# Reading a Nanobody Interface on a Bacterial TIR Domain

The target is a Toll/interleukin-1 receptor (TIR) domain-containing protein from the FCB group of bacteria. TIR domains are best known as signalling modules in immunity.

The site poses a mixed chemical problem. Its centre is a helix that displays an aromatic ring beside both a positive and a negative charge. Next to it lie a second helix with nonpolar side chains and a loop whose backbone is open to hydrogen bonding. A binder therefore has to cover greasy surface without stranding the polar groups around it. The binder here is a nanobody, a single antibody domain that reaches its target through three loops, CDR1 to CDR3, and sometimes through its framework as well.

Every structure and every binding effect described here is computed, not measured.

Target sequence: MLYDVFISHASEDKDSLVRPLAEALRDNHVEVWYDEFSLQVGDSLRRSIDCGVAKSRFGVVVLSPAFFAKEWPQRELDGLVARENMNRGALILPVWHNVSKFDVLAYSPSLADKVGILSERGLDVVLQKLLETI

Starting nanobody: QVQLQESGGGLVQPGGSLRLSCAASGSGVTIKVMGWYRQAPGKQREQVATIATSGEALYADSVKGRFTISRDNAKNTVYLQMNSLKPEDTAVYYCNAIWQSRSGTNGMSWGQGTQVTVSS

The predicted pose of the binder on its target:
């Protein structure tokens, strides 16, 4: 695999969360891929995740108000959960950023049932939990 | 596709009260969750309160006991009763809604924001 982790995210979250997280991961010798995974309205979430999984050991998806504002078909959200349940090489890890369980539940009950990493606990906590899993 | 109309902001003295309202409208959508975020100058937008169609609500720790969220499902309208206001509550308050279209697309929409200023 060329990368240890890819980070799928809404473009609005790049400078405030994803770039600092990626820099911290790289300081811990993790090969991070994120620039090509800045999501915009009209992008295919499934195609983006398939691209990342093809070359990465793990994936991170940042679930945020900006992510939810991209207007996802339910099948795209369902595909995200179904992929994690398969016995494959890549694991998709949700990071919850500035959202509540009601917000996530409204999008996907399956995503709301997963233990997500909460960014409100701080970048150091997010980094530690990712390093424990990668 | 979903429009949100906020009202009720203004200037109030510390210890005072305000009531915010927000009506959601949109053809061909179901409004699932409504809530309030706020943004003070130089700070990130933060979630204040959210309410499901069941009436179950969640609050930020900073407002628990002082703010009450409620909704009228028939009108797709959410309310935020703000009591015992403090200067640190000064912010632009944004209504939001999570919705689903008939075609199965999920989205989140925002109101324009209403200014709340707490000062003597």
């Amino acid at each position: 695999m060329l990368y240890d982790v890819f980070i799928s995210h809404a473009s609005e979250d790049k400078d405030s969360l994803v770039r600092p997280l990626a820099e911290a991961l790289r300081d811990n010798h993790v090969e991070v891929w994120y620039d090509e995974f800045s999501l915009q309205v009209g992008d295919s979430l499934r195609r983006s995740i398939d691209c990342g999984v093809a070359k990465s050991r793990f994936g991170v998806v940042v679930l945020s108000p900006a992510f939810f504002a991209k207007e996802w078909p339910q099948r795209e959200l369902d595909g995200l959960v179904a992929r994690e349940n398969m016995n494959r090489g890549a694991l998709i890890l949700p990071v919850w950023h500035n959202v509540s369980k009601f917000d996530v539940l409204a999008y996907s009950p399956s995503l709301a049932d997963k233990v997500g990493i909460l960014s409100e606990r701080g970048l150091d906590v997010v980094l530690q939990k990712l390093l424990e899993t990668i | 596709q979903v429009q949100l109309q906020e009202s009720g902001g203004g200037l109030v003295q510390p210890g005072g009260s305000l009531r915010l309202s927000c009506a959601a409208s949109g053809s061909g959508v179901t409004i699932k969750v409504m809530g309030w975020y706020r943004q003070a100058p130089g700070k990130q937008r933060e979630q204040v309160a959210t309410i499901a169609t069941s009436g179950e609500a969640l609050y930020a720790d900073s407002v628990k006991g002082r703010f009450t969220i409620s909704r009228d499902n028939a009108k797709n309208t959410v309310y935020l009763q703000m009591n015992s206001l403090k200067p640190e509550d000064t912010a632009v308050y944004y209504c939001n809604a999570i919705w689903q279209s008939r075609s199965g697309t999920n989205g989140m929409s925002w109101g324009q924001g209403t200014q709340v200023t707490v000062s003597s």

Residue numbers run sequentially along each chain shown, so they do not follow an antibody numbering scheme.

In the starting design, binder residues V33, T50, A52, E56 and L58 gather around target F102. I98 in CDR3 packs on target D103, A106 and Y107, while M108 covers P65 and F68. The framework joins in too: Y37, R45 and Q47 hydrogen-bond along the target's N98–S100 loop. This design is the first baseline.

## CDR2 above F102

The first variant carries the swap T50I, in the middle of the binding face of CDR2. It is predicted to be strongly harmful, and the baseline stays as it was. In the baseline, T50 packs on target F102. With I50 the model finds no dependable placement for the nanobody, so there are no new contacts to compare. Isoleucine is larger than threonine and has no hydroxyl, and either difference may count against it in this spot.

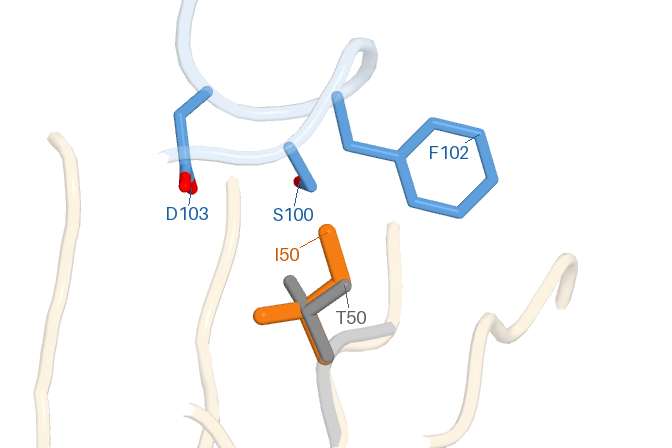
Close-up of T50I laid onto the earlier design's pose, with the old side chain gray, the new one orange and target residues S100, F102 and D103 blue. These views use one predicted model apiece and draw its polar contacts as dashes; a bond that most other predictions lack is treated as absent in the text.

Two positions along, the next variant makes the swap A52P. Predicted affinity is much lower, so A52 is kept. The baseline alanine is a small side chain resting against target F102. With proline there, the modelled complex again has no trustworthy arrangement. Proline's ring restricts the backbone, and a likely reason for the loss is that this stretch of CDR2 can no longer take the shape it needs.

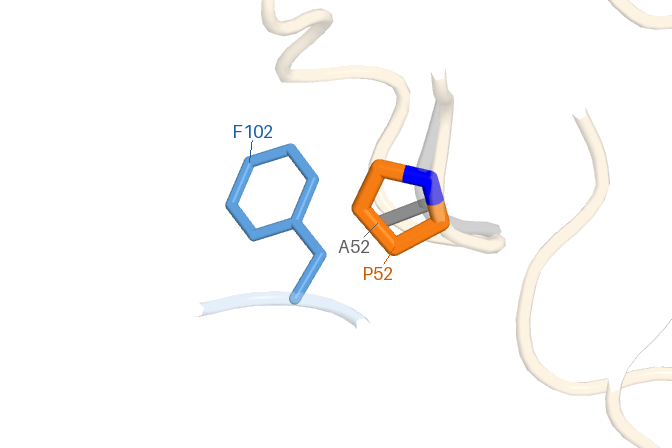
Close-up of A52P laid onto the earlier design's pose, with target residue F102 drawn.

Position 50 comes up again with the swap T50S. This variant scores above the baseline and becomes the new one, so S50 is carried forward. The side chain gives up its packing on target F102 and gains a hydrogen bond to target S100. Elsewhere, the backbone hydrogen bond from M108 to Y107 disappears. Serine keeps threonine's hydroxyl but lacks its methyl group, and the smaller size may be what lets it settle beside the polar S100.

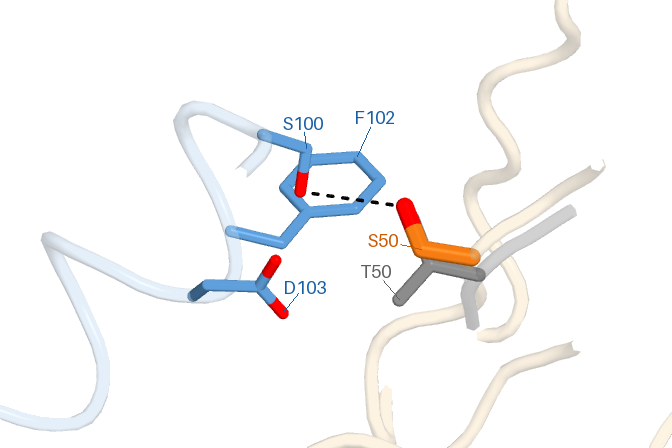
Close-up of T50S, with target residues S100, F102 and D103 drawn.

## The CDR2 edge and the CDR3 tip

The next variant combines two swaps, L58I at the edge of CDR2 and N106V in CDR3. Together they are predicted to bind more weakly, and neither is kept. I58 still packs on target K101 and F102, just as L58 did. At 106, the backbone pairing with target W72 survives, as does packing on L77 and Y107, but the asparagine's hydrogen bond to Q74 is replaced by plain packing. Losing a polar partner could explain the drop, though the pair does not show which swap is responsible.

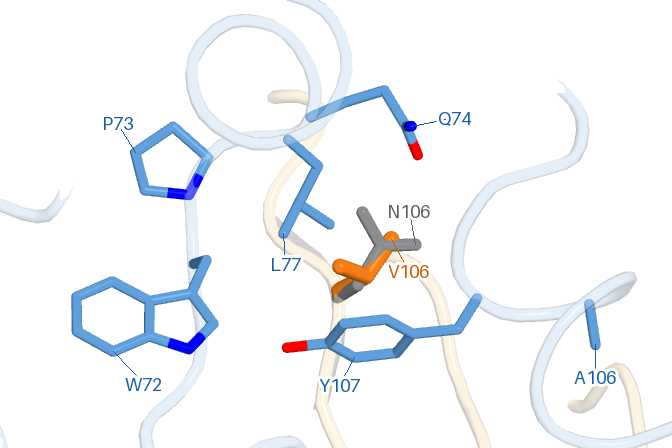
Close-up of N106V, with target residues W72, P73, Q74, L77, A106 and Y107 drawn.

S54D places a negative charge in CDR2. The variant scores about level with the baseline, which is retained. S54 has no steady contact with the target, and neither does D54. The only change noted is at framework Q47, which now packs on target V99. With nothing from the target close by, the added charge probably has little to attract or repel.

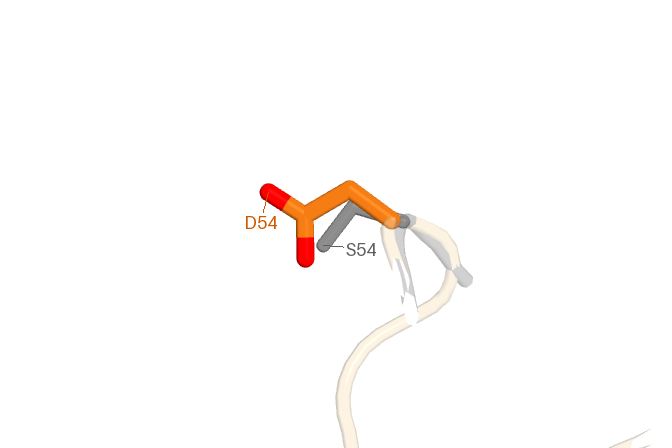
Close-up of S54D, where no target residue is close enough to be drawn.

In CDR3, the swap W99Y exchanges one aromatic side chain for another. The modelled interaction gets weaker, so W99 remains. The tryptophan packs on target E71, whereas the tyrosine forms a hydrogen bond to that same residue. On paper this looks like a fair trade. Tyrosine has less aromatic surface than tryptophan, however, and that loss may outweigh the new hydrogen bond.

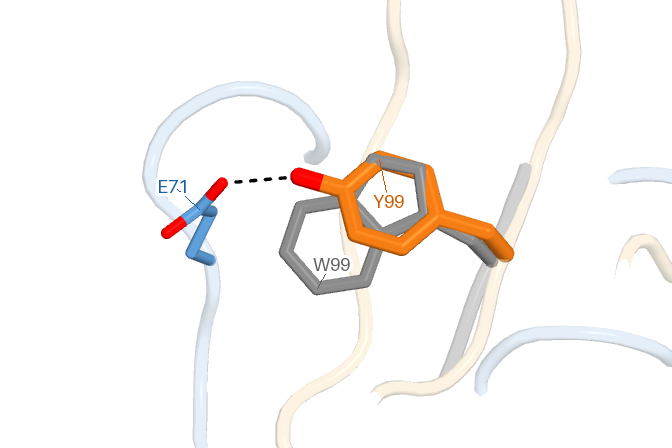
Close-up of W99Y, with target residue E71 drawn.

N106T returns to the CDR3 tip with a small polar residue. It is predicted to bind more tightly than the baseline, and T106 is carried forward. The result is surprising at first sight, because T106 keeps only its packing on target Y107 and loses the links to W72, Q74 and L77. K32 and I98 also let go of A106, and W99 lets go of E71. In return, framework Q44 meets S16, and Q47 packs on N98 and V99. The contacts at 106 do not explain the gain; the shift towards the framework may contribute.

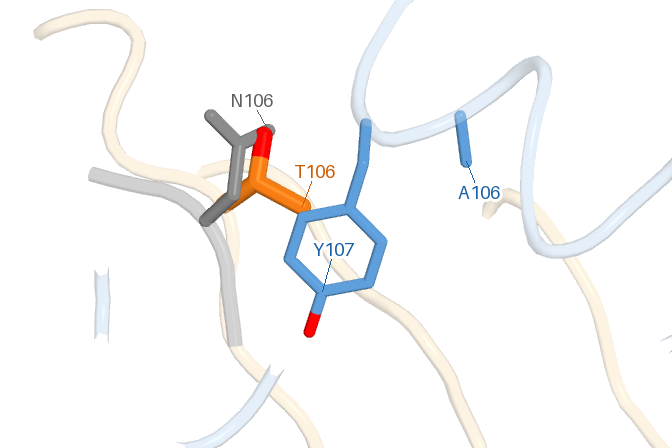
Close-up of N106T with the old binder laid onto the new pose, and target residues A106 and Y107 drawn.

## The nonpolar centre: L58, V33 and I98

L58D puts an acid where a greasy side chain sat. This variant scores far below the baseline, and L58 stays. The leucine packs on both K101 and F102 of the target; the aspartate touches only F102. One might have hoped for attraction to the positive K101, but no such contact appears. Nearby, Y37 loses P65 and N98 and picks up a hydrogen bond to D103, while V33 gains A106 and Q47 gains S100. A short, charged side chain is probably a poor partner for the aromatic F102.

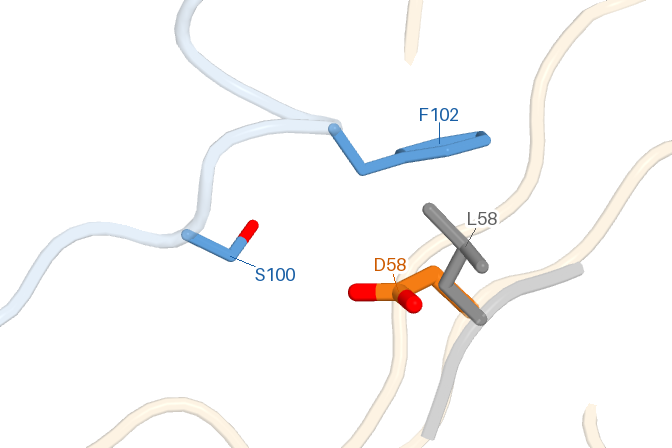
Close-up of L58D with the old binder laid onto the new pose, and target residues S100 and F102 drawn.

The swap V33R, in CDR1, brings in a long, positively charged side chain. It is predicted to be severely harmful, leaving the baseline unchanged. R33 actually touches more of the target than V33 did, packing on A106 as well as F102. I98, W99 and G104 also gain contacts, to A106, E71 and Q74. Against that, Q47 loses its backbone hydrogen bond to N98 and its packing there, and Q44 leaves S16. Arginine is much bulkier than valine, and fitting it in may cost more than its extra contact returns.

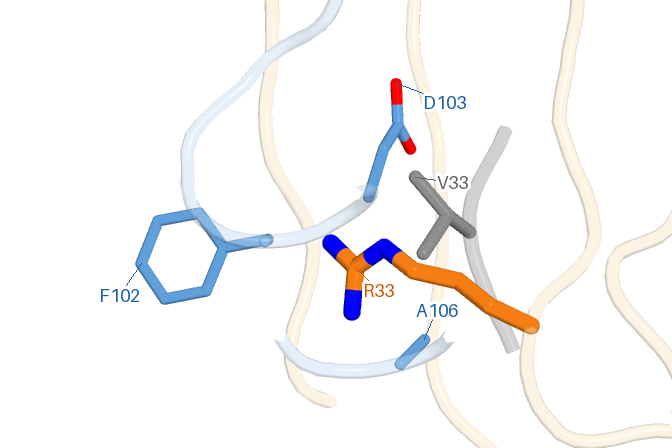
Close-up of V33R, with target residues F102, D103 and A106 drawn.

I98L, in CDR3, replaces one nonpolar side chain with another of the same size. Predicted affinity is lower, and I98 is retained. Isoleucine packs on target D103 and Y107; leucine keeps D103 but trades Y107 for F68. Around it, K32, V33 and W99 gain contacts, while Q44 and Q47 lose some along the target's loops. Since size and greasiness hardly change, the different branching of the side chain is the likelier cause.

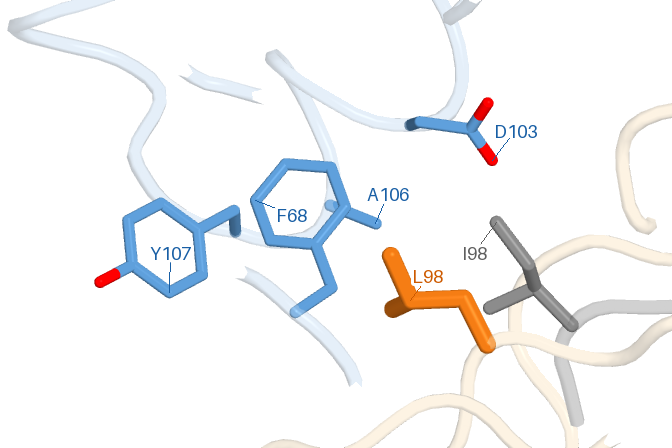
Close-up of I98L, with target residues F68, D103, A106 and Y107 drawn.

## The far end of CDR3

Two neighbouring swaps, G107A and M108W, arrive together. The variant scores above the baseline, and both are carried forward. A107 makes only slight contact with target E71 and Y107, much as G107 did with Y107 alone. The larger change is at 108: methionine packs on P65 and Y107, while tryptophan packs on P65, V99 and D103. K32 and I98 also regain A106. Tryptophan's broad aromatic surface is a plausible source of the gain, but the two swaps are not separated.

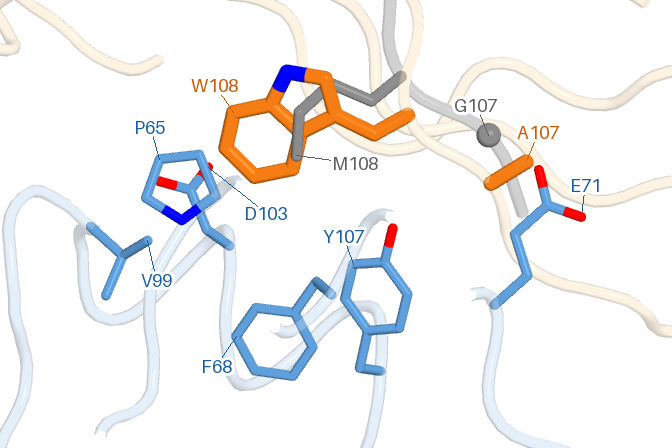
Close-up of M108W and G107A, with target residues P65, F68, E71, V99, D103 and Y107 drawn.

## CDR2 and CDR3 on the new baseline

The next variant pairs S50T, which restores the starting residue, with S54D. The two together are predicted to be strongly harmful, and the baseline holds. S50 had a hydrogen bond to target S100, and S54 had no steady contact. In the variant, the model cannot place either side chain with confidence. Threonine's extra methyl group may be unwelcome at 50, though this pair alone cannot assign the blame.

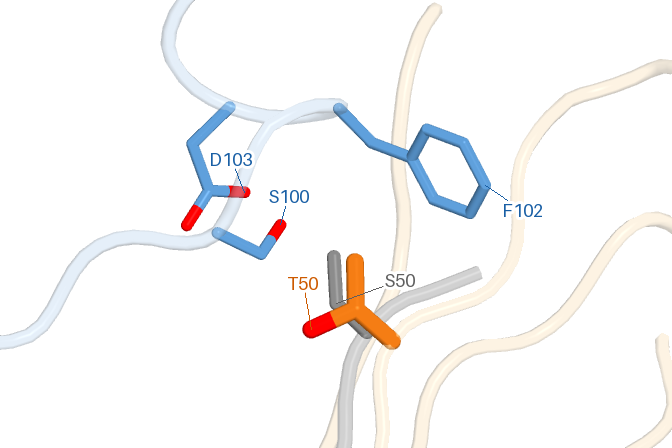
Close-up of S50T, with target residues S100, F102 and D103 drawn.

S54D is then modelled by itself on the same baseline. It is predicted to be harmless, with no gain that would displace the baseline. Neither serine nor aspartate has a steady target contact here, which fits the near-neutral result. The comparison also shifts suspicion in the previous pair towards S50T, or towards the combination.

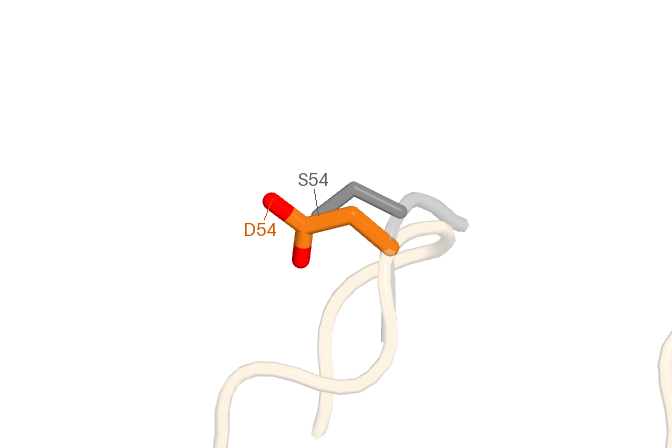
Close-up of S54D, where no target residue is close enough to be drawn.

I98M tests a straight, flexible side chain in CDR3. The modelled interaction becomes much weaker, so isoleucine keeps its place. I98 now packs on target D103, A106 and Y107, and with M98 no reliable pose emerges. Methionine is nonpolar too, so greasiness alone does not seem to be enough; as with leucine, the lost branching next to the backbone may matter.

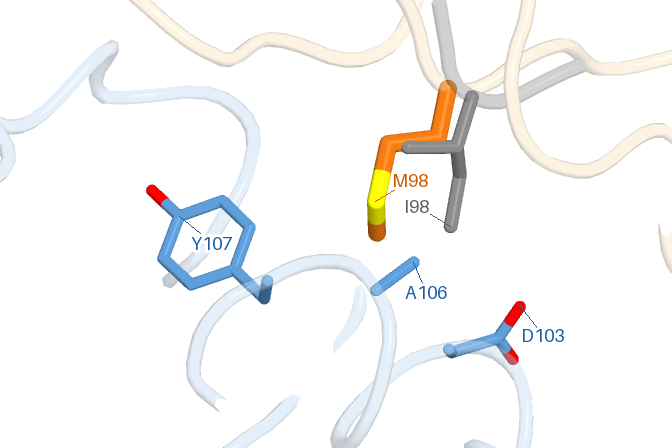
Close-up of I98M, with target residues D103, A106 and Y107 drawn.

## The outer face of CDR2

L58I now appears without a partner. It scores about the same as the baseline, which is kept. Both side chains pack on target K101 and F102, and S50 gains a hydrogen bond to D103. Similar size and polarity probably account for the small effect. This makes N106V the likelier culprit in the earlier pair, although the baseline has changed since then.

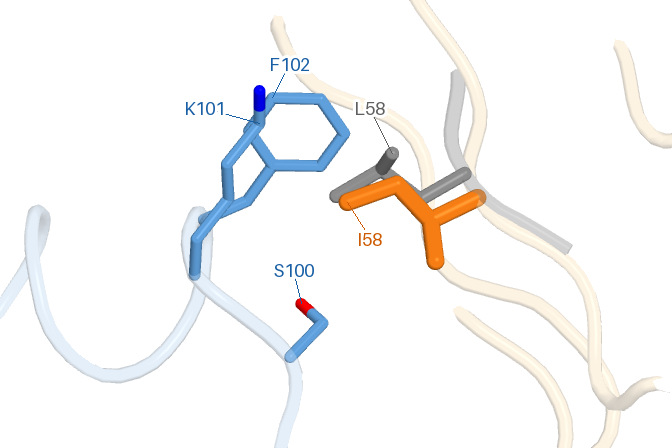
Close-up of L58I, with target residues S100, K101 and F102 drawn.

E56D shortens an acidic side chain. Predicted affinity is essentially unchanged, and E56 remains. Glutamate and aspartate both pack on target F102. They carry the same charge, so the slightly shorter reach appears to cost little.

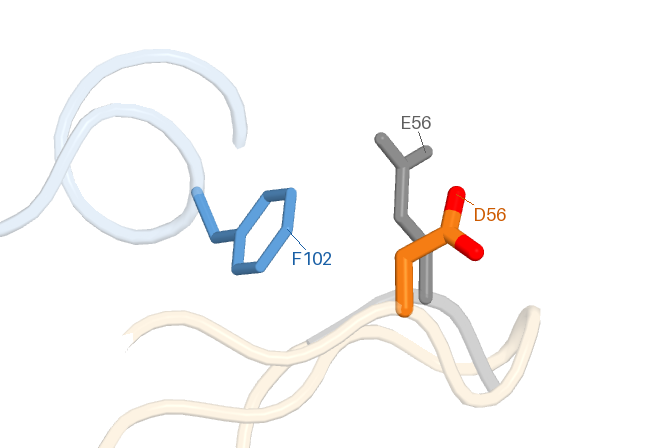
Close-up of E56D, with target residue F102 drawn.

I51N turns a greasy residue into a polar one. The variant is level with the baseline, and I51 is not replaced. Either side chain only grazes target F102. With so little contact at stake, a change in polarity probably has little effect on the interface.

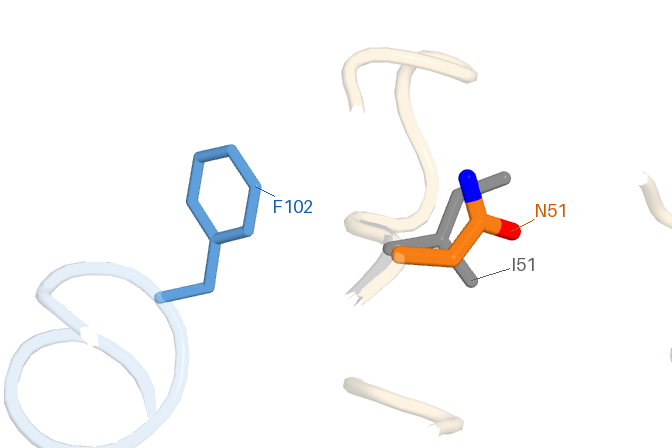
Close-up of I51N, with target residue F102 drawn.

## CDR1 and CDR3 side by side

V33F and T106Y enlarge two positions at once, one in each loop. The variant is predicted to bind far more weakly, and neither swap is adopted. V33 packs on target F102 and T106 on Y107; after the swaps, neither new side chain has a dependable position. Aromatic rings might seem natural partners for F102 and Y107, but both replacements are much larger, and crowding is a reasonable suspicion. Which of the two does the damage is not resolved.

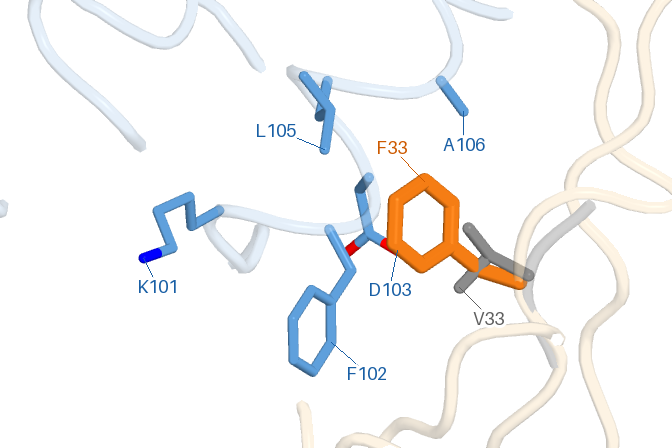
Close-up of V33F laid onto the earlier design's pose, with target residues K101, F102, D103, L105 and A106 drawn.

## The finished interface

The best design carries T50S, N106T, G107A and M108W, and it is predicted to bind far more tightly than the starting nanobody.

Final nanobody: QVQLQESGGGLVQPGGSLRLSCAASGSGVTIKVMGWYRQAPGKQREQVASIATSGEALYADSVKGRFTISRDNAKNTVYLQMNSLKPEDTAVYYCNAIWQSRSGTTAWSWGQGTQVTVSS

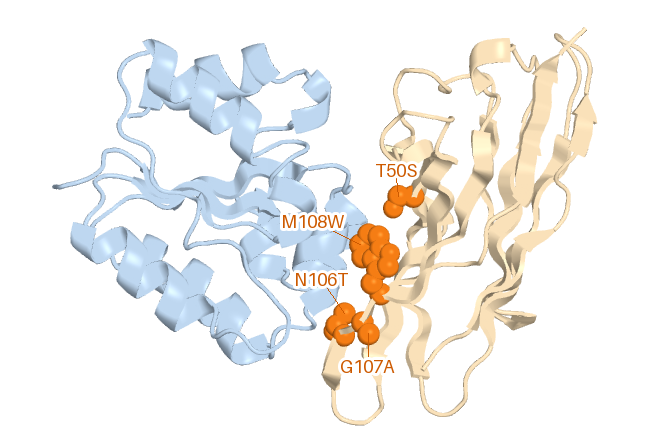
The whole final complex, with the target pale blue, the binder pale orange and the side chains that differ from the start shown as orange spheres.

## What this target wants from a binder

The predictions favor a compact, mostly nonpolar cover over target F102. At 58, leucine or isoleucine serves, while aspartate is strongly disfavored. At 33, valine is preferred: arginine fares badly, and so does phenylalanine, though only in company with T106Y. A52 should not become proline. At 50, small and polar looks best; serine reaches target S100, isoleucine does poorly, and threonine is less favored.

In CDR3, I98 belongs against D103, A106 and Y107, and neither leucine nor methionine replaces it well. Tryptophan is preferred to tyrosine at 99. Threonine suits 106 better than asparagine, for reasons the contacts leave open; valine and tyrosine there are doubtful, each seen only alongside another swap. A broad aromatic at 108, over P65, V99 and D103, looks favorable, with the caveat that it came together with G107A.

The framework matters as well. Y37, R45 and Q47 hydrogen-bond along the target's N98–S100 loop in the final model, and they are worth preserving, although no swap tests them directly. Positions 51, 54 and 56 tolerate the changes tried, so they offer freedom rather than predicted affinity. The broader lesson is to match size and shape first: on this surface, extra contacts or an extra hydrogen bond do not reliably bring a better prediction.